Q: What chemical problem does this site pose for a binder?

A: The target, a bacterial response regulatory domain-containing protein, offers mixed chemistry. Hydrophobic P82, A100, V101, L114 and F118 share the site with basic R74, K78 and K79 and acidic D94 and D99. A nanobody must cover the greasy parts without burying polar groups unpaired. All structures and binding outcomes here are computed, not measured.

Q: Here are the sequences, each numbered sequentially rather than by an antibody scheme.

Target: MDTCSMPNPILVNDDEPAILKLMARILSKNGHAVDTASNGEEGIKKIEANDYSLILTDIKMPGISGHQVFEHLRNKAKKATPVIGMSGTPWLLDQNNFDAVLQKPSSLKEMLHLIRQFTEK

Starting nanobody: QVQLVESGGGLVQAGGTLKLSCAASGSIFSRLKLAWYRQAPGKQRELVASISFVDYPIYADSVKGRFTISKDNAENTLYLRMNSLKPEDTAVYYCKAETLGGKEYEEYWGQGTQVTVSS

The two are predicted to dock like this:
Amino acid sequence: MDTCSMPNPILVNDDEPAILKLMARILSKNGHAVDTASNGEEGIKKIEANDYSLILTDIKMPGISGHQVFEHLRNKAKKATPVIGMSGTPWLLDQNNFDAVLQKPSSLKEMLHLIRQFTEK
Amino acid sequence: QVQLVESGGGLVQAGGTLKLSCAASGSIFSRLKLAWYRQAPGKQRELVASISFVDYPIYADSVKGRFTISKDNAENTLYLRMNSLKPEDTAVYYCKAETLGGKEYEEYWGQGTQVTVSS
């Protein structure tokens, strides 16, 4: 039984500021608390310092990639937080350890549905 | 705790088909992320396919179109159907279960089943 805890926020990790702002607005409007990271290094720091219910990360980012953020989460931080990778070309991914992948752009309905599946108790 | 037992391996000719099974016991099977990994002699263990509790399958490029991962929550069993087998598919195949969501990351491994594909 839940002991009256508040849901942890969703972390959105993407190096495009317009995408971060858009995603934060959409998710907040749909009842999710949202935190953002503008690069993989910031994403890793936030993952270490905070608990999230779900991580949405851009797969291709300069420097530290979404794959590297995922590897850190599992192997270093030892956290089981679900991770959805975001890609403009998901059909071209040649390796994929994420828990799901969303195409950029995707329909709002499909994105919110998938996010709900991972964040439901 | 979770125990995983693989079965269904064996010797098969190139082009053949095998179906691996992984029986899980003692846990909330439906809430786990499940996967097949393989390890050929002298090589690192590599992901073959995974499937999350939301039934989202992911495949390695080398097996796409040939292998199919599936699960049966009522029987607590994970499957891998392998078609069009090649000699390079020869390896020990391992079942993996890992926690997804919740508190801490935990992972469990089976002992493996040998698949040998002859040319």

The nanobody is the first working design. Each variant is built on and compared with the working design of the moment. What does I58L, in CDR2, do?

A: Predicted binding is about the same. The binder's I58 rests against target N96, and leucine keeps that contact while reaching target F98. Binder E98 also gains a salt bridge to target R74. These additions bring no clear benefit, so the working design stays.

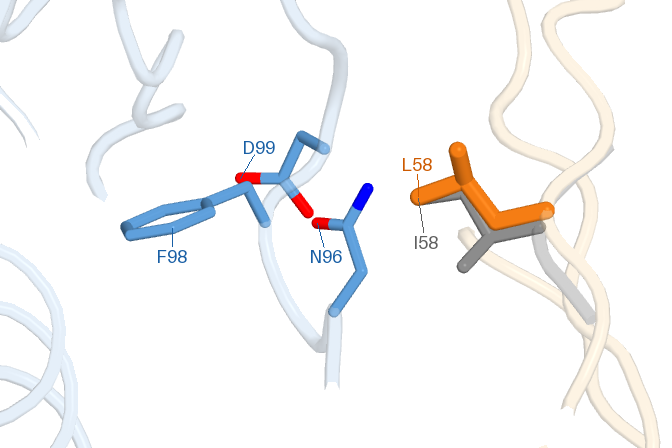
I58L near target N96, F98 and D99, with the old side chain gray, the new one orange and target residues blue. In every panel, a dashed line is a polar contact in that particular model; the description keeps to bonds found in a majority of the models.

Q: What about K33H/Y56L, in CDR1 and CDR2?

A: Predicted binding is far weaker, with no reliable placement of the nanobody. Binder K33 normally forms a salt bridge with target D99 and hydrogen-bonds to the N97 backbone. Binder Y56 lies against target A100 and hydrogen-bonds to the V101 backbone. Histidine is short and mostly neutral, and leucine has no polar group, so either could be responsible.

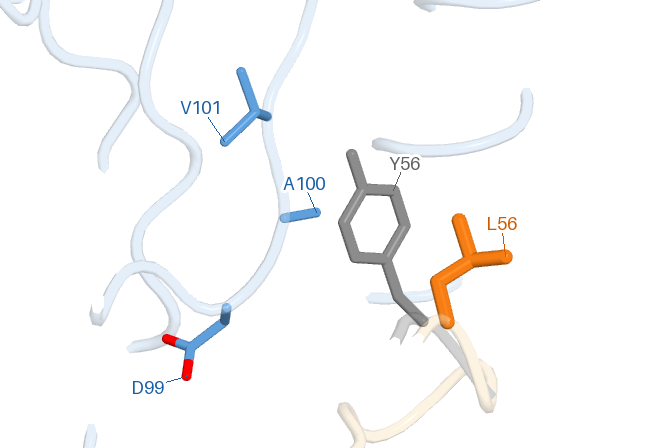
Y56L beside target D99, A100 and V101, with the variant laid onto the earlier design's pose.

Q: And K33N on its own?

A: It underperforms badly in silico and yields no trustworthy pose. Asparagine can donate hydrogen bonds but lacks lysine's length and charge. The design probably depends on a long, positive side chain reaching target D99 and the neighboring backbone.

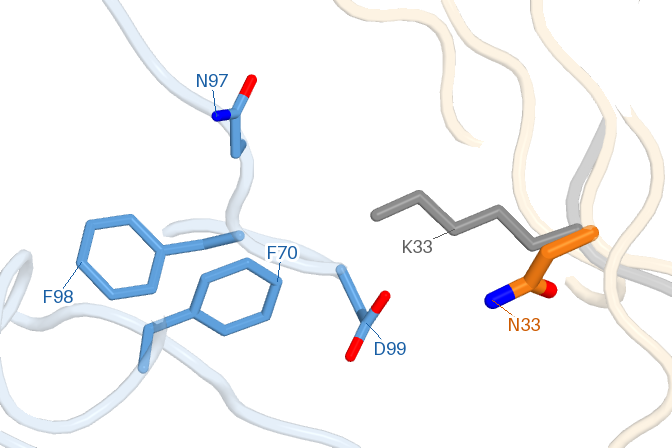
K33N with target F70, N97, F98 and D99, the variant overlaid on the earlier design's pose.

Q: How does Y56V fare?

A: Predicted affinity is lower, and the binding position becomes uncertain. Valine, like leucine, has neither a ring to spread over target A100 nor a hydroxyl to offer the V101 backbone. Hydrophobicity alone seems insufficient here.

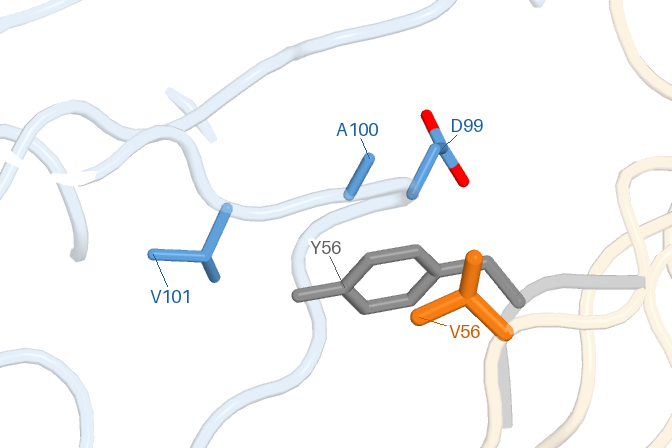
Y56V next to target D99, A100 and V101.

Q: What happens with I58Q/T99R, in CDR2 and CDR3?

A: The pair is expected to hurt greatly, and no dependable complex emerges. Glutamine makes polar a binder position that lay against target N96. Arginine replaces a threonine that only grazed target A80, adding positive charge near a basic stretch. Either change could explain the loss.

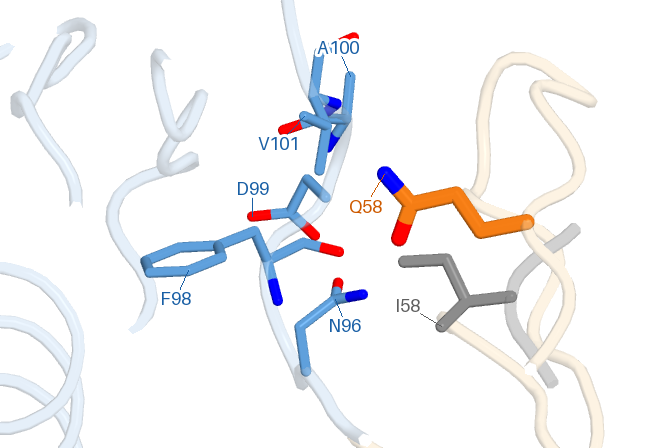
I58Q among target N96, F98, D99, A100 and V101.

Q: What about L100I, in CDR3?

A: Predicted binding is stronger, and this becomes the working design. Leucine touches target P82 and D99, while isoleucine keeps only P82. The gains lie elsewhere, in hydrogen bonds from binder K33 to the target F98 backbone, from binder Y37 to target N97, and between binder D61 and target D94 through the backbone. Isoleucine's branch near the main chain may reshape the loop and let the nanobody seat better.

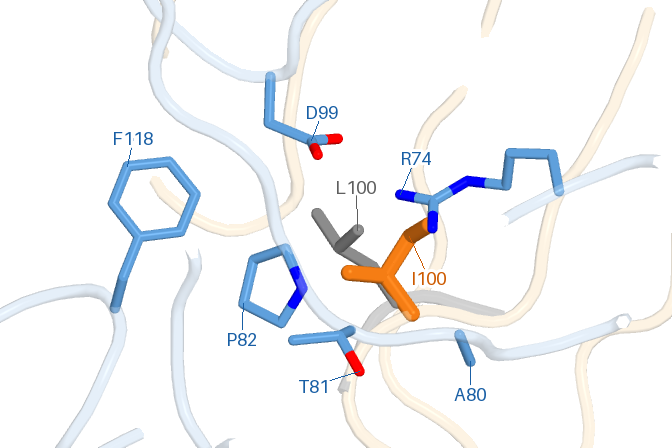
L100I with target R74, A80, T81, P82, D99 and F118.

Q: How about T99E/Y105F, both in CDR3?

A: Predicted affinity is much lower. Binder Y105 lies along target R74, K78, K79 and A80. Phenylalanine retains R74, K78 and a backbone hydrogen bond to K78, but loses K79 and A80. Glutamate, like threonine, just brushes target A80. Framework residues L47 and D61 also lose their links to target Q95 and D94. The nanobody may have shifted, though neither substitution can be singled out.

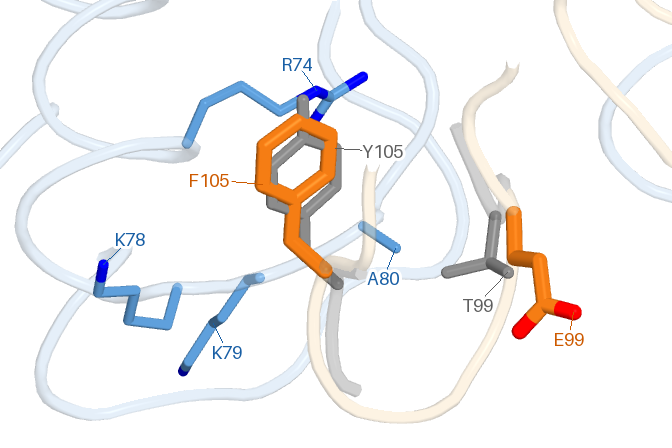
Y105F and T99E near target R74, K78, K79 and A80.

Q: What does F53N do in CDR2?

A: It outperforms the working design in silico and takes its place. The binder's phenylalanine lies against target F118 and K121, whereas asparagine hardly reaches F118. Meanwhile binder I100 gains contact with target D99. The contacts do not fully explain the gain, but removing a bulky ring may let neighboring loops settle closer.

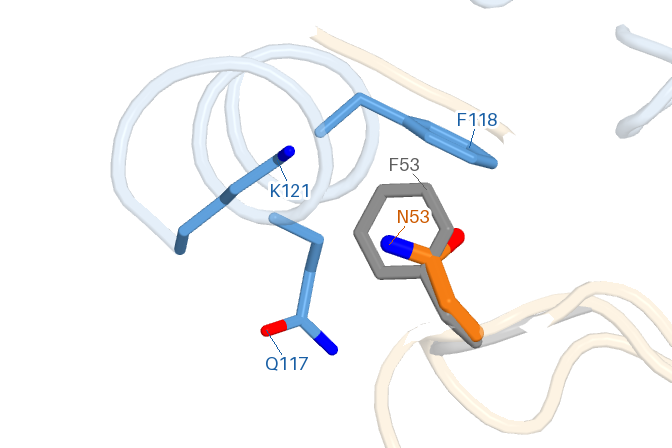
F53N beside target Q117, F118 and K121.

Q: And Y105G?

A: Predicted binding is far weaker, without a credible docked arrangement. Glycine removes the ring that lay along target R74 through A80 and loosens the backbone that bonded to K78. Arginine and lysine have long hydrocarbon stems, which probably make a good surface for an aromatic ring.

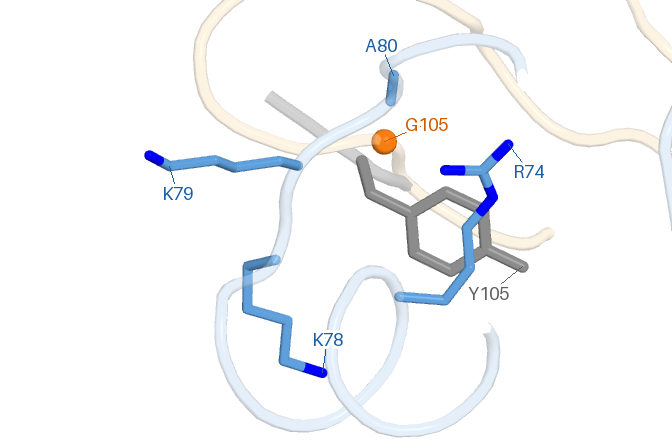
Y105G with target R74, K78, K79 and A80, the variant superposed on the earlier design's pose.

Q: What comes of T99V/G101Y, in CDR3?

A: This variant underperforms by a wide margin in silico, and its pose is unresolved. Binder G101 makes a main-chain hydrogen bond with target A80, a close approach that tyrosine could obstruct. Valine resembles threonine in shape and replaces only a glancing contact with A80, but its share remains unknown.

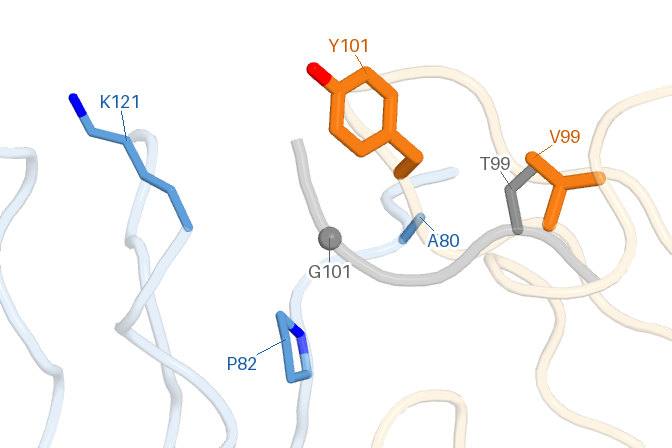
G101Y and T99V near target A80, P82 and K121.

Q: What about I58S/K103Y, in CDR2 and CDR3?

A: Together they are expected to hurt severely, leaving no convincing pose. Serine shrinks the binder side chain that met target N96, and tyrosine replaces a lysine that only skimmed target K79 and A80. Both polar replacements at binder position 58 fare poorly, but each comes with a second substitution, so a hydrophobic preference is only a suggestion.

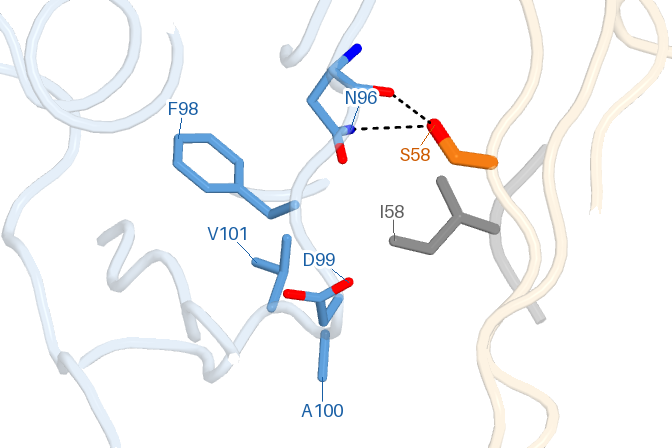
I58S among target N96, F98, D99, A100 and V101.

Q: And V54H/G101L, in those same loops?

A: Predicted affinity falls sharply, and the complex cannot be placed with confidence. Binder V54 fits against target Q117 and F118, where histidine would be larger and more polar. Leucine adds bulk where glycine meets the target A80 backbone. Either could disrupt the fit.

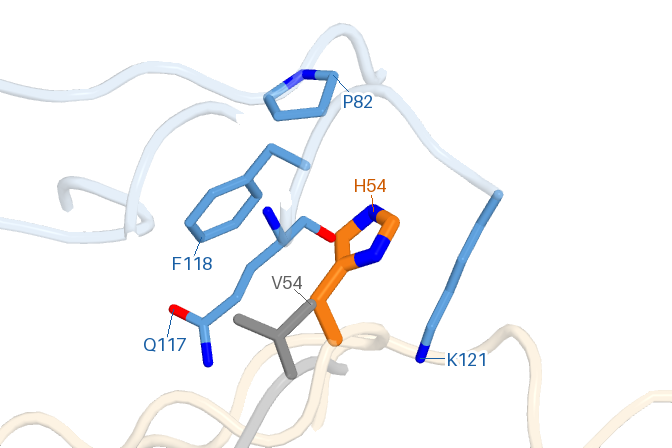
V54H with target P82, Q117, F118 and K121.

Q: What does G101P do alone?

A: Predicted binding is much weaker. Proline touches target P82, but the backbone bond to A80 disappears, and binder I100 loses target P82 and D99. Binder E98 gains a salt bridge with target R74, yet binder K33 now sits near that same positive charge. The loop apparently needs glycine's small size or flexibility.

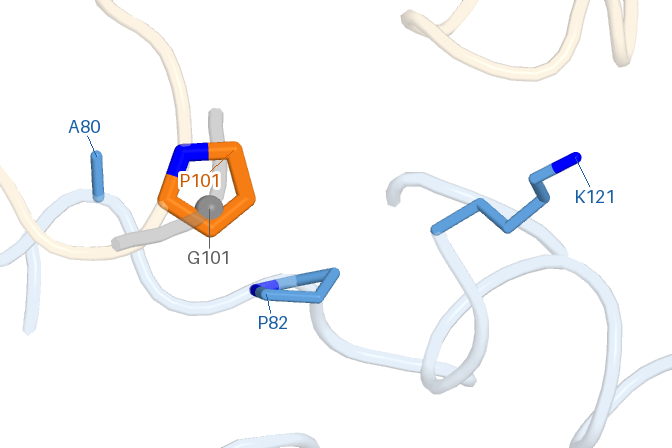
G101P beside target A80, P82 and K121.

Q: How does V54Q fare?

A: It is expected to hurt considerably. Glutamine keeps valine's contacts with target Q117 and F118 and even adds a hydrogen bond to the Q117 backbone, so the contacts do not explain the loss. Possibly, stripping water from a flexible polar side chain costs more than the bond repays, making compact valine the better partner for F118.

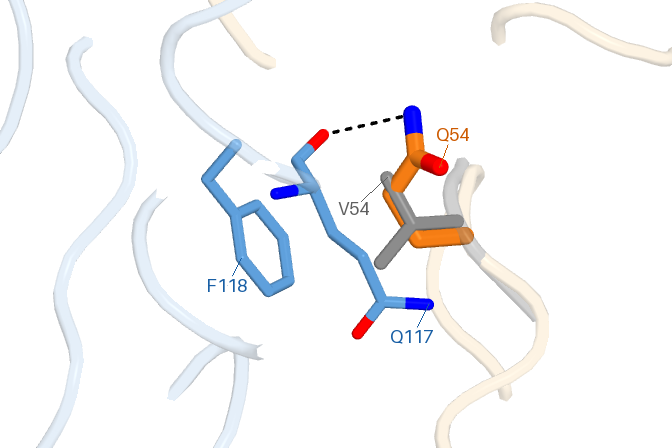
V54Q against target Q117 and F118.

Q: What about G101R?

A: Predicted affinity is far lower. The backbone bond to target A80 is gone, and arginine only flanks target F118, E120 and K121. Binder Y56 also loses contact with target L114. As with proline, replacing glycine seems to dislodge the loop from its close fit.

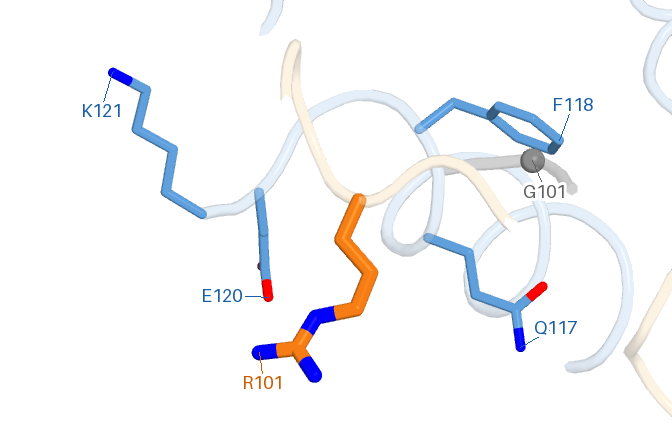
G101R near target Q117, F118, E120 and K121, with the old binder laid onto the new pose.

Q: And S52L, in CDR2?

A: It underperforms heavily in silico. Leucine keeps serine's contact with target F118 and adds D99, but binder V54 loses target Q117 and F118, and binder Y56 loses target A100. The larger side chain probably acts as a wedge, lifting its neighbors off the surface.

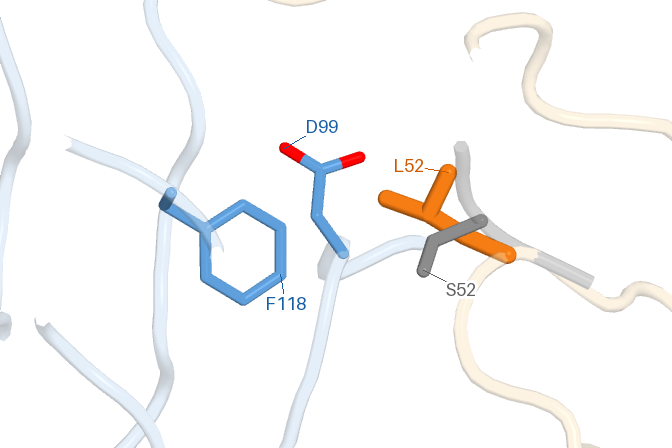
S52L beside target D99 and F118.

Q: What happens with I58L/E98S, in CDR2 and CDR3?

A: The pair is expected to help and becomes the working design. Binder position 58 trades target N96 for V101, a hydrophobic partner suited to leucine. Binder E98 only grazed target R74, and serine makes no lasting target contact. I58L alone made little difference on the starting design, which hints at a role for E98S. However, the background has changed and E98S is never tried alone, so the credit stays with the pair.

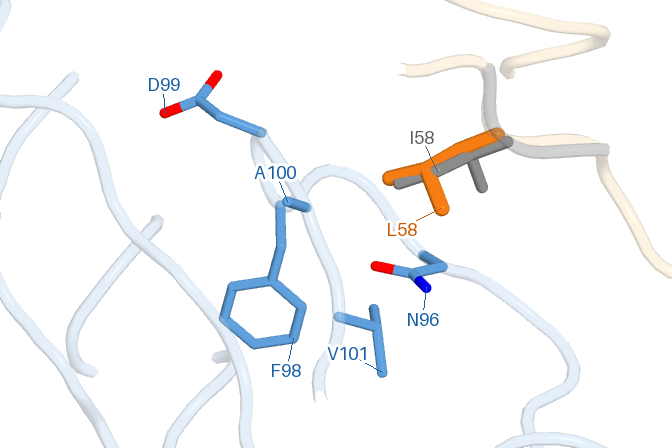
I58L with target N96, F98, D99, A100 and V101.

Q: Which design is best overall?

A: The one carrying F53N/I58L/E98S/L100I. Its predicted binding is far stronger than the starting nanobody's, and its interface is modelled with confidence.

Final nanobody: QVQLVESGGGLVQAGGTLKLSCAASGSIFSRLKLAWYRQAPGKQRELVASISNVDYPLYADSVKGRFTISKDNAENTLYLRMNSLKPEDTAVYYCKASTIGGKEYEEYWGQGTQVTVSS

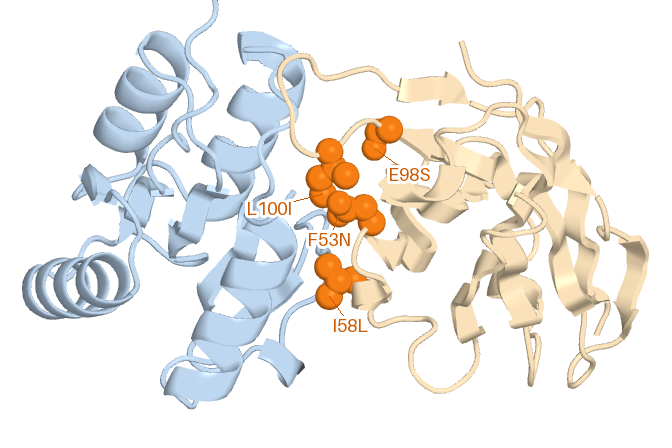
The whole final complex, with the target pale blue, the binder pale orange and side chains that differ from the start as orange spheres.

Q: What does this target want from a binder?

A: The predictions favor a long, positive side chain at binder position 33, pairing with target D99 and the N97 and F98 backbone. They favor tyrosine at binder position 56, covering target A100 and L114 while bonding to the V101 backbone, and at 105, lying along target R74 through A80. Glycine at binder position 101 preserves the main-chain bond to target A80.

Around target F118, the predictions favor compact binder residues: serine at 52, asparagine at 53, valine at 54 and isoleucine at 100, which also covers target P82 and D99. Leucine at binder position 58, against target V101, is favored in combination with serine at 98.

They disfavor shortening and neutralizing binder K33, removing either tyrosine ring, replacing G101, enlarging S52 or putting a larger polar residue at 54. An added contact appears to be of little use here if it displaces its neighbors.